User: The target is a DUF968 domain-containing protein from an uncultured Caudovirales phage.

Target sequence: MKLFPANMSYAQALRSGHLGKIEDRRYLDWVKTLPCCSCHAPADDPHHMWSRGYNGHGSRSPDYFAIPLCRACHDGLHRDVNAWESLHGPQIEHVALTLLRAICEEKLVTARRGG

Starting binder: SEEEEELEELEEEKEEILEEIDELMEELEKLQDEKGASKEAEKLLIKLYIYAFVLRNIDMKYAFKKEFRKYVKKFLKKVREIIKEVKEEIKKEK

Predicted starting complex, target first:
């Protein structure tokens, strides 16, 4: 199985939504334990990054692009993503910071040996 | 300033690492096309992709922020480790 089409870079795969089928329930369960990335209240269901070209063809973004948001901030982001990002920074940065923490805390255990 | 020079050097290193990761992903995918898919290679490709995504989307000036410096340093170390692991896997599959 290929991660994405042979003639496509991973940057192109990100923008086209080819990576939306990557699932990791353990990661999502861990994300639920983190404080909301915008207001630091307890998080609700993980928020998959939305509306920045990472969820093409009607699919949501990969589970690894989920960030912790409380219910109120989750609803606020969906109402006006531009306003949310202007106030709190781009979603992609929060995704990267969440993943950075996961990698450093060894919560990203998709591969058996070093991984 | 010294910090600005260190940041520029770090950004250059980041781009070099990202280029190396791209090459490794291409090589690993080529091997899977030629010799058949392996679950270990697939797991490494997903991991490389995630590490590259983080590296590309973390502003390197986070390496100079007090609360993030240790995280960024630890992450860069893990990036070097995954690169070594992928190179070893490529050797095994050849």
């Amino acid at each position: 199985m290929k991660l994405f089409p042979a003639n496509m870079s991973y940057a192109q795969a990100l923008r086209s939504g080819h990576l939306g089928k990557i699932e990791d329930r353990r990661y999502l369960d861990w994300v639920k334990t983190l404080p909301c990335c915008s207001c630091h209240a307890p998080a609700d269901d993980p928020h998959h990054m939305w509306s920045r070209g990472y969820n093409g063809h009607g699919s949501r973004s990969p589970d690894y692009f989920a960030i912790p948001l409380c219910r109120a901030c989750h609803d606020g982001l969906h109402r006006d993503v531009n306003a949310w990002e202007s106030l709190h920074g781009p979603q992609i940065e929060h995704v990267a910071l969440t993943l950075l923490r996961a990698i450093c805390e060894e919560k990203l255990v998709t591969a058996r040996r070093g991984g | 300033s010294e910090e600005e020079e260190e940041l520029e050097e770090l950004e250059e290193e980041k781009e070099e690492i990202l280029e190396e990761i791209d090459e490794l992903m291409e090589e690993l995918e080529k091997l899977q096309d030629e010799k058949g898919a392996s679950k270990e290679a697939e797991k490494l490709l997903i991991k490389l992709y995630i590490y590259a995504f983080v590296l590309r989307n973390i502003d390197m000036k986070y390496a100079f922020k007090k609360e993030f410096r240790k995280y960024v340093k630890k992450f860069l170390k893990k990036v070097r480790e995954i690169i070594k692991e992928v190179k070893e896997e490529i050797k095994k599959e050849k």

Reply: All structures and binding effects here are a model's best guesses, not measurements.

User: What happens with Lys43 to His and Tyr51 to Arg in the binder's second helix? The original residues touch target Thr110 and Ile103, respectively.

Reply: The variant is predicted to bind more tightly and becomes the current lead. The binder shifts, leaving His43 grazing target Ala111 and Gly114, while Arg51 still meets Ile103. These contacts don't explain the gain.

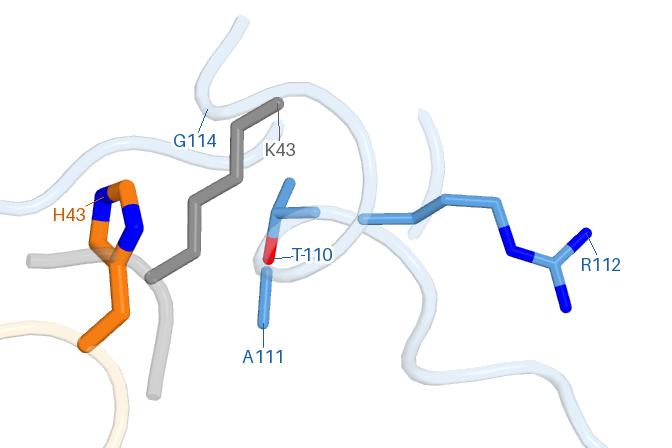
Lys43 to His near target Thr110, Ala111, Arg112 and Gly114, with the old side chain gray, the new one orange and the target blue. Throughout, dashed lines are the polar contacts of just the one model drawn; the text follows the consensus of the predictions, so the two can differ.

User: In that helix, Glu42 brushes target Leu3 and Tyr10, Arg51 meets Ile103, and Phe53 fills a pocket of Tyr54, Phe65, Ile92, Val95, Ala96 and Leu99. What about Glu42 to Asp, Arg51 to Glu and Phe53 to Met?

Reply: Predicted affinity is lower. Asp42 touches target Leu3, Glu51 hardly reaches Ile103, and Met53 keeps only Ile92. Flexible methionine probably fills the pocket less well than a ring.

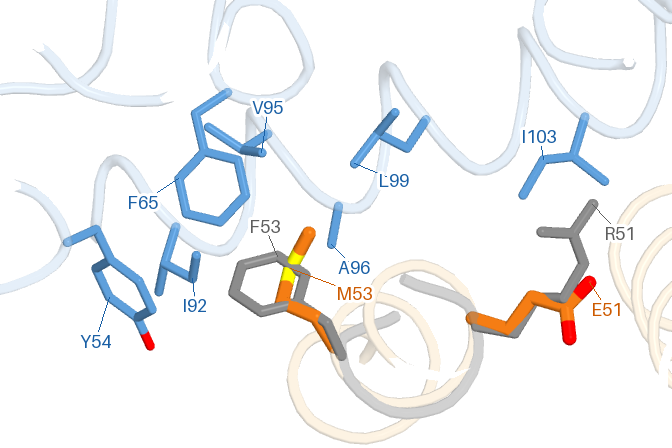
Phe53 to Met and Arg51 to Glu, with target Phe65, Ile92, Leu99 and Ile103.

User: And Ala37 to Gln with Tyr62 to Phe? Ala37, in a loop, has no stable contact; Tyr62, in the third helix, hydrogen-bonds to target Glu93.

Reply: Predicted affinity is about the same, so the current lead stays. Gln37 skims target Met1, and Phe62 rests against Glu93 and Leu97. The lost hydrogen bond seems dispensable.

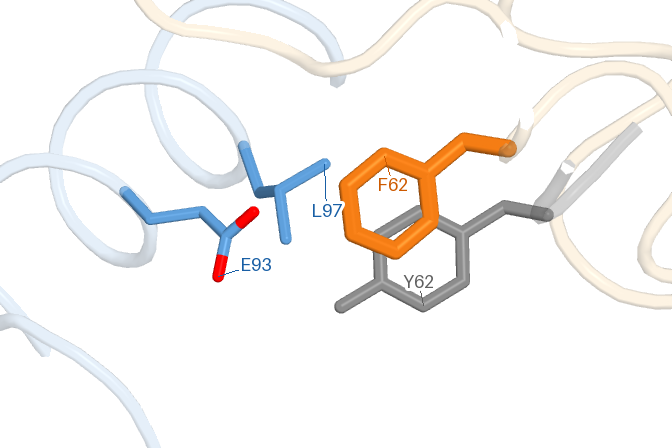
Tyr62 to Phe beside target Glu93 and Leu97.

User: Second-helix Tyr49 covers target Tyr10, Ala11 and Leu14, and Arg51 meets Ile103. How do Tyr49 to Arg and Arg51 to Gln fare?

Reply: They score below the current lead. The binder moves, Arg49 turns to target Phe4, and Gln51 only grazes Ile103. Uncovering the nonpolar patch around Tyr10 may be costly.

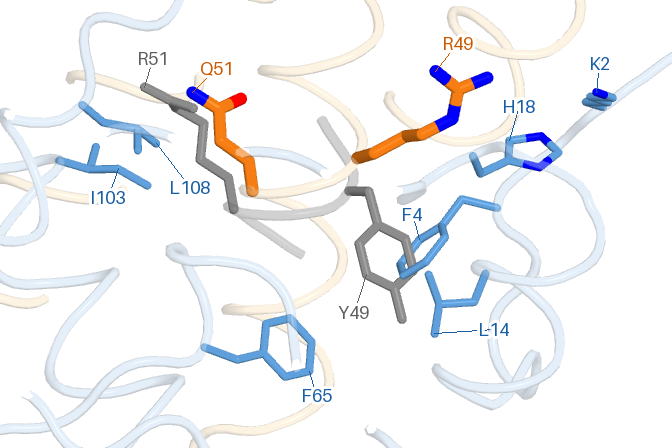
Tyr49 to Arg and Arg51 to Gln, with target Phe4, Leu14 and Ile103.

User: What about Tyr62 to Leu and Phe75 to His? Tyr62 bonds to target Glu93; Phe75, in the fourth helix, lies against Leu100 and Ile103.

Reply: This pair is expected to hurt badly, and no reliable complex emerges. Polar histidine plausibly suits that greasy surface poorly, though losing the ring at 62 could also matter.

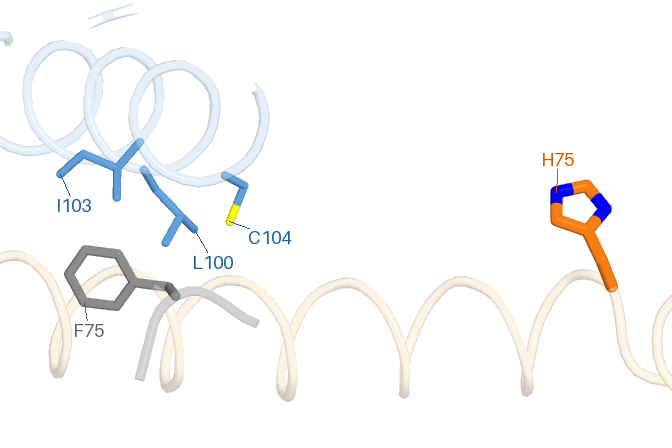
Phe75 to His, overlaid on the earlier pose, with target Leu100, Ile103 and Cys104.

User: Second-helix Lys47 touches target Ala111, and Phe53 occupies its pocket. What do Lys47 to Glu and Phe53 to Asp do?

Reply: Predicted affinity is far lower, and the binder's placement is uncertain. Burying a carboxylate among nonpolar residues is the likeliest problem, although the charge reversal at 47 may contribute.

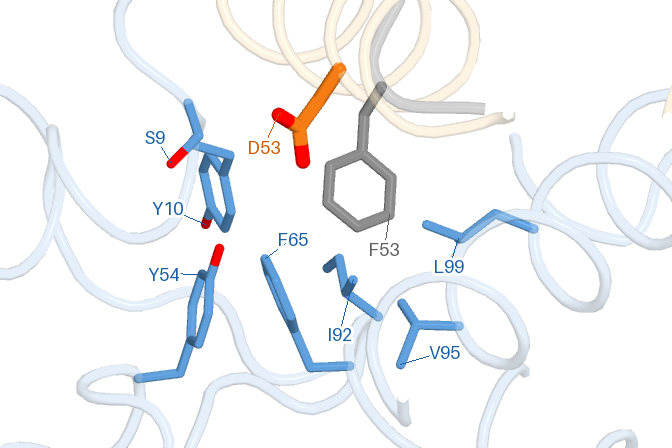
Phe53 to Asp, with target Tyr54, Phe65, Ile92, Val95 and Leu99.

User: How about Ile46 to Leu, Lys47 to His and Phe75 to Leu? Ile46 contacts target Tyr10 and Ile22, Lys47 Ala111, and Phe75 Leu100 and Ile103.

Reply: The variant scores above the current lead and replaces it. Leu46 meets target Ile22 and Tyr64, His47 meets Leu108 and Thr110, and Leu75 keeps both partners. Binder His43 and Arg51 gain hydrogen bonds to the backbone of target Thr110 and Leu108, while binder Tyr62 loses Glu93. A closer fit along the target's tail may be responsible, but no single substitution can be credited.

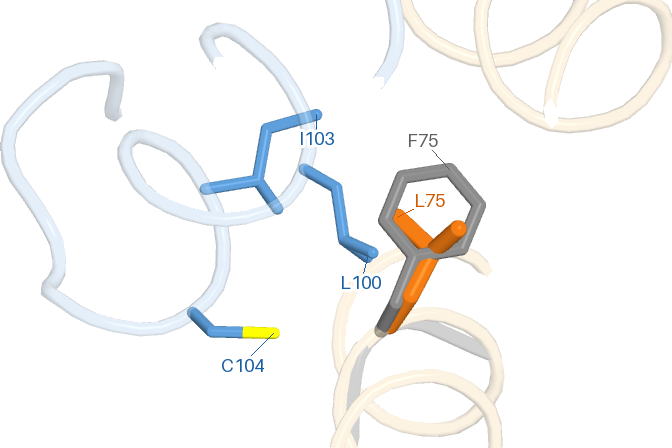
Phe75 to Leu beside target Leu100, Ile103 and Cys104.

User: Arg51 now holds target Ile103 and the Leu108 backbone, and Leu75 touches Leu100 and Ile103. What about Arg51 to Phe and Leu75 to Met?

Reply: The variant is predicted to bind more weakly. Both keep their nonpolar partners, but the pose changes and phenylalanine cannot make arginine's hydrogen bond, a plausible cost.

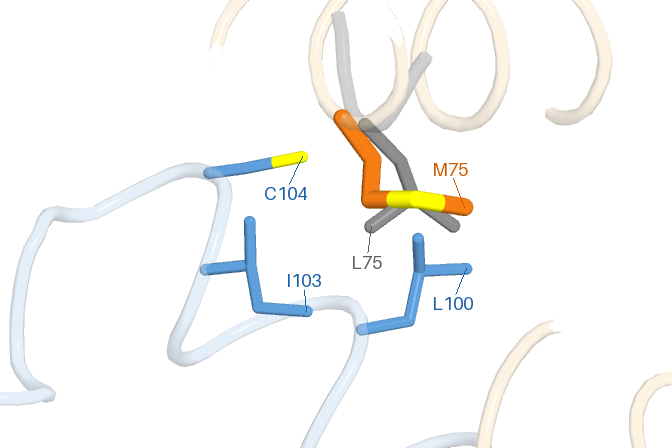
Leu75 to Met beside target Leu100, Ile103 and Cys104.

User: And Glu29 to Gln, Glu42 to Arg and Ile50 to Thr? First-helix Glu29 touches target Ser9 and bonds to Tyr10's backbone. Second-helix Glu42 touches Leu3, and Ile50 touches Tyr64, Leu99 and Leu108.

Reply: These are expected to hurt. The binder shifts, and Gln29 and Arg42 only skim the region around target His18. Thr50 hydrogen-bonds to Tyr10 but retains just Leu99, probably a poor trade for isoleucine's nonpolar bulk.

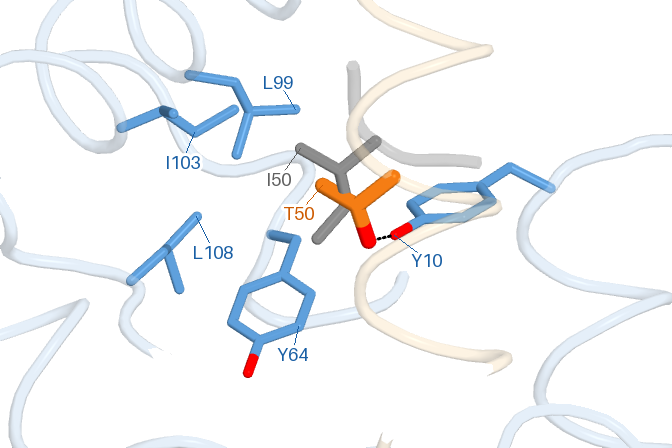
Ile50 to Thr among target Tyr10, Tyr64, Leu99 and Leu108.

User: What about Glu29 to Tyr, Arg51 to Leu and Phe53 to Tyr? Glu29 and Arg51 bond to target backbone, and Phe53 sits in its pocket.

Reply: The variant scores far below the current lead, with no dependable pose. It presumably forfeits both hydrogen bonds, and the pocket may not accommodate an added hydroxyl.

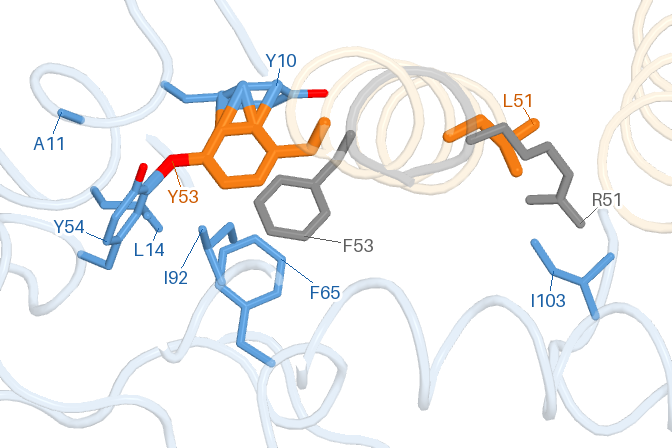
Phe53 to Tyr and Arg51 to Leu, with target Tyr54, Phe65, Ile92 and Ile103.

User: Gly36, in a loop, brushes target Met1, and Glu42 touches Leu3. How do Gly36 to Ile and Glu42 to Phe fare?

Reply: Predicted affinity is higher, making this the current lead. Ile36 has no stable contact, but Phe42 spans target Met1, Lys2, Leu3 and Phe4. Binder Leu45 also gains target Phe4, and binder Asp33 gains Ala6, though His43 leaves Thr110. A ring likely suits this largely hydrophobic N-terminus better than a carboxylate, but it isn't tested alone.

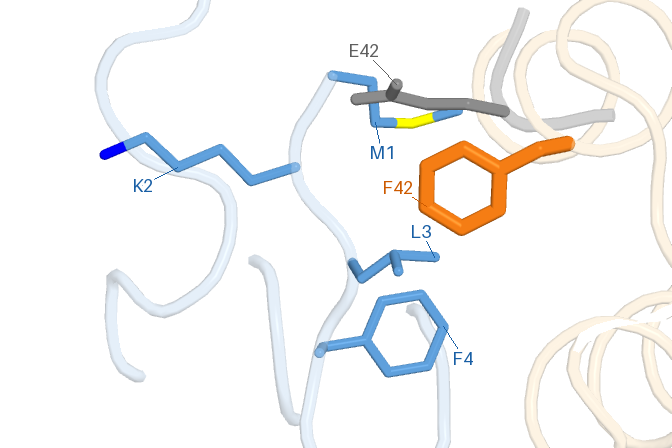
Glu42 to Phe against target Met1, Lys2, Leu3 and Phe4.

User: And Glu29 to Asn with Leu46 to Phe? Glu29 bonds to target Tyr10's backbone, and Leu46 touches Tyr64.

Reply: The variant is predicted to bind much more weakly. Asn29 loses the bond and only brushes target Phe4 and Ala6. Phe46 reaches Tyr10, Ile22 and Tyr64, but binder Ile50 loses Tyr64. Asparagine may be too short, and the ring may crowd its neighbors.

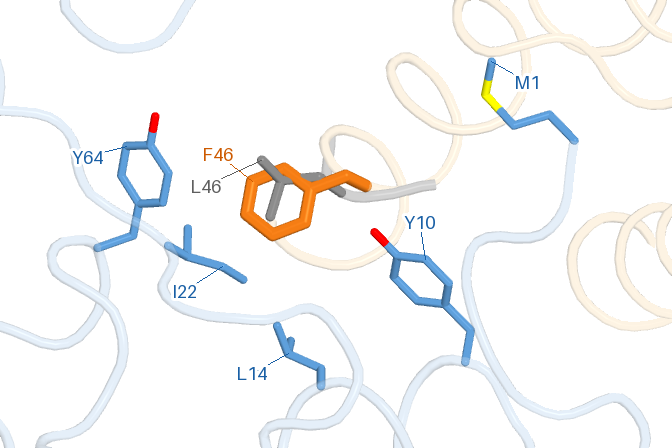
Leu46 to Phe among target Tyr10, Ile22 and Tyr64.

User: Tyr49 covers target Tyr10, Ala11 and Leu14, and loop residue Ile58 touches Ala96. What about Tyr49 to Phe and Ile58 to Leu?

Reply: Predicted affinity is much lower. Phe49 keeps all three partners, Leu58 moves to target Leu97 and Leu100, and a few distant contacts disappear. That doesn't explain so large a drop.

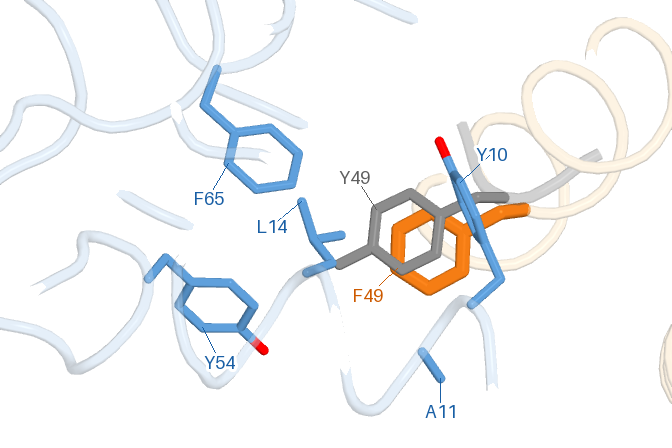
Tyr49 to Phe beside target Tyr10, Ala11 and Leu14.

User: What if Phe42 to Leu accompanies Tyr49 to Leu? Those rings cover the target's first four residues and its Tyr10 patch.

Reply: That is expected to hurt greatly. The binder shifts, Leu42 makes no lasting contact, and Leu49 keeps only target Tyr10. Leucine seems too small to cover these surfaces.

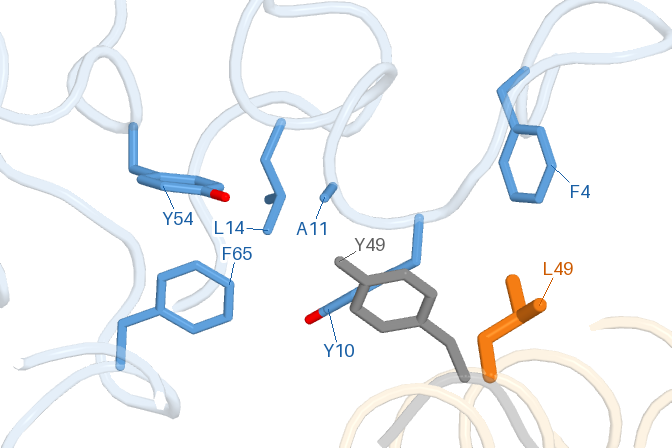
Tyr49 to Leu near target Tyr10, Ala11 and Leu14.

User: How about Leu45 to Met, Leu46 to Ile and Tyr71 to Leu? Second-helix Leu45 touches target Phe4 and Tyr10, Leu46 touches Tyr64, and fourth-helix Tyr71 touches Cys104.

Reply: The variant scores well below the current lead. Leu71 keeps target Cys104, but Met45 disengages and Ile46 moves to Met1 and Ile22. In the shifted pose, binder Met25 and Glu29 lose target Tyr10, suggesting that this region depends on side-chain shape as well as hydrophobicity.

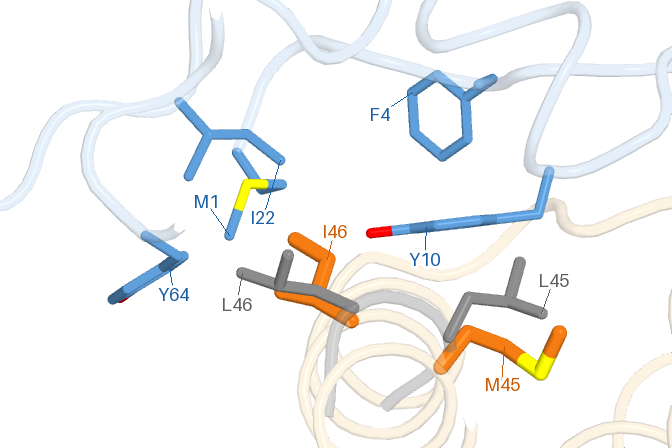
Leu46 to Ile and Leu45 to Met, with target Met1, Phe4, Tyr10, Ile22 and Tyr64.

User: In the second helix, His43 touches target Met1 and Asn57 touches Ile92. What do His43 to Glu and Asn57 to Ile do?

Reply: Predicted affinity is far lower. Yet Glu43 meets target Thr110 and forms a salt bridge with Arg112, and Ile57 reaches Ile92, Glu93 and Ala96. Binder Glu85 loses its hydrogen bond to Thr110, but the contacts don't account for the size of the loss.

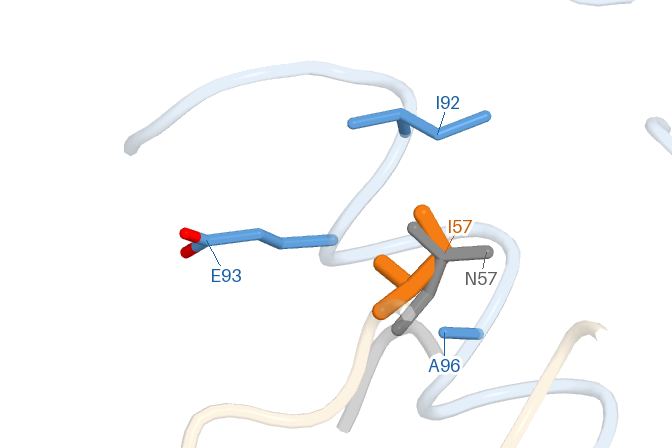
Asn57 to Ile beside target Ile92, Glu93 and Ala96.

User: And Arg51 to Phe with Ile58 to Tyr? Arg51 holds target Ile103 and the Leu108 backbone, and Ile58 touches Ala96.

Reply: The variant is predicted to bind far more weakly. Neither ring finds a stable contact, and binder Glu29 loses its bond to target Tyr10. Losing arginine's hydrogen bond while adding bulk at 58 may unseat the binder.

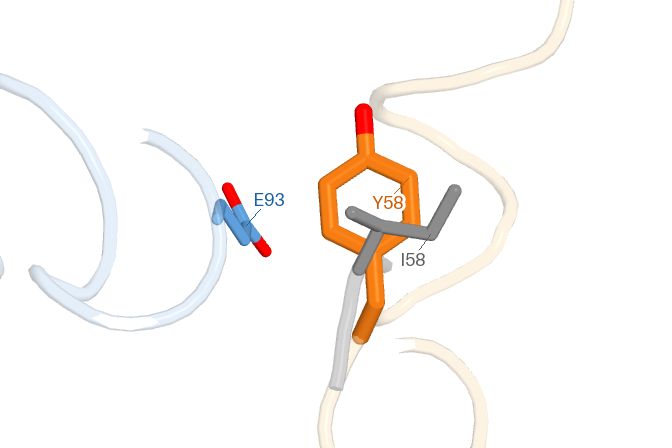
Ile58 to Tyr near target Glu93, with the old binder overlaid on the new pose.

User: Which design is best overall?

Reply: The one carrying Gly36 to Ile, Glu42 to Phe, Lys43 to His, Ile46 to Leu, Lys47 to His, Tyr51 to Arg and Phe75 to Leu. It is predicted to bind far more tightly than the start, with a confidently modelled interface.

Final binder: SEEEEELEELEEEKEEILEEIDELMEELEKLQDEKIASKEAFHLLLHLYIRAFVLRNIDMKYAFKKEFRKYVKKLLKKVREIIKEVKEEIKKEK

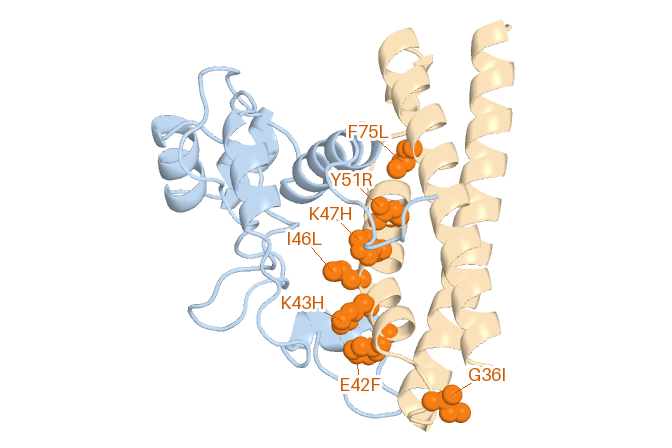
The final complex, with the target pale blue, the binder pale orange and the changed side chains as orange spheres.

User: What does this target want from a binder?

Reply: The predictions favor broad hydrophobic coverage, though substitutions come in groups, so individual preferences are inferred. Binder Phe53 fills the pocket between target Phe65, Ile92 and Leu99, while Ile50, Val54, Ile58 and Leu75 supply aliphatic contacts along the same target helix. Binder Phe42 and Tyr49 lay rings over the target's N-terminus and Tyr10 patch, supported by leucines at 45 and 46. Long polar side chains suit the edges, where binder Glu29 and Arg51 reach the backbone of target Tyr10 and Leu108. Histidines at 43 and 47 also come with predicted gains.

The predictions argue against charged or polar groups at 50, 53 and 75, smaller side chains at 42 and 49, extra bulk at 46 and 58, and replacing Glu29 or Arg51. Even conservative swaps and added contacts can accompany much lower predicted affinity.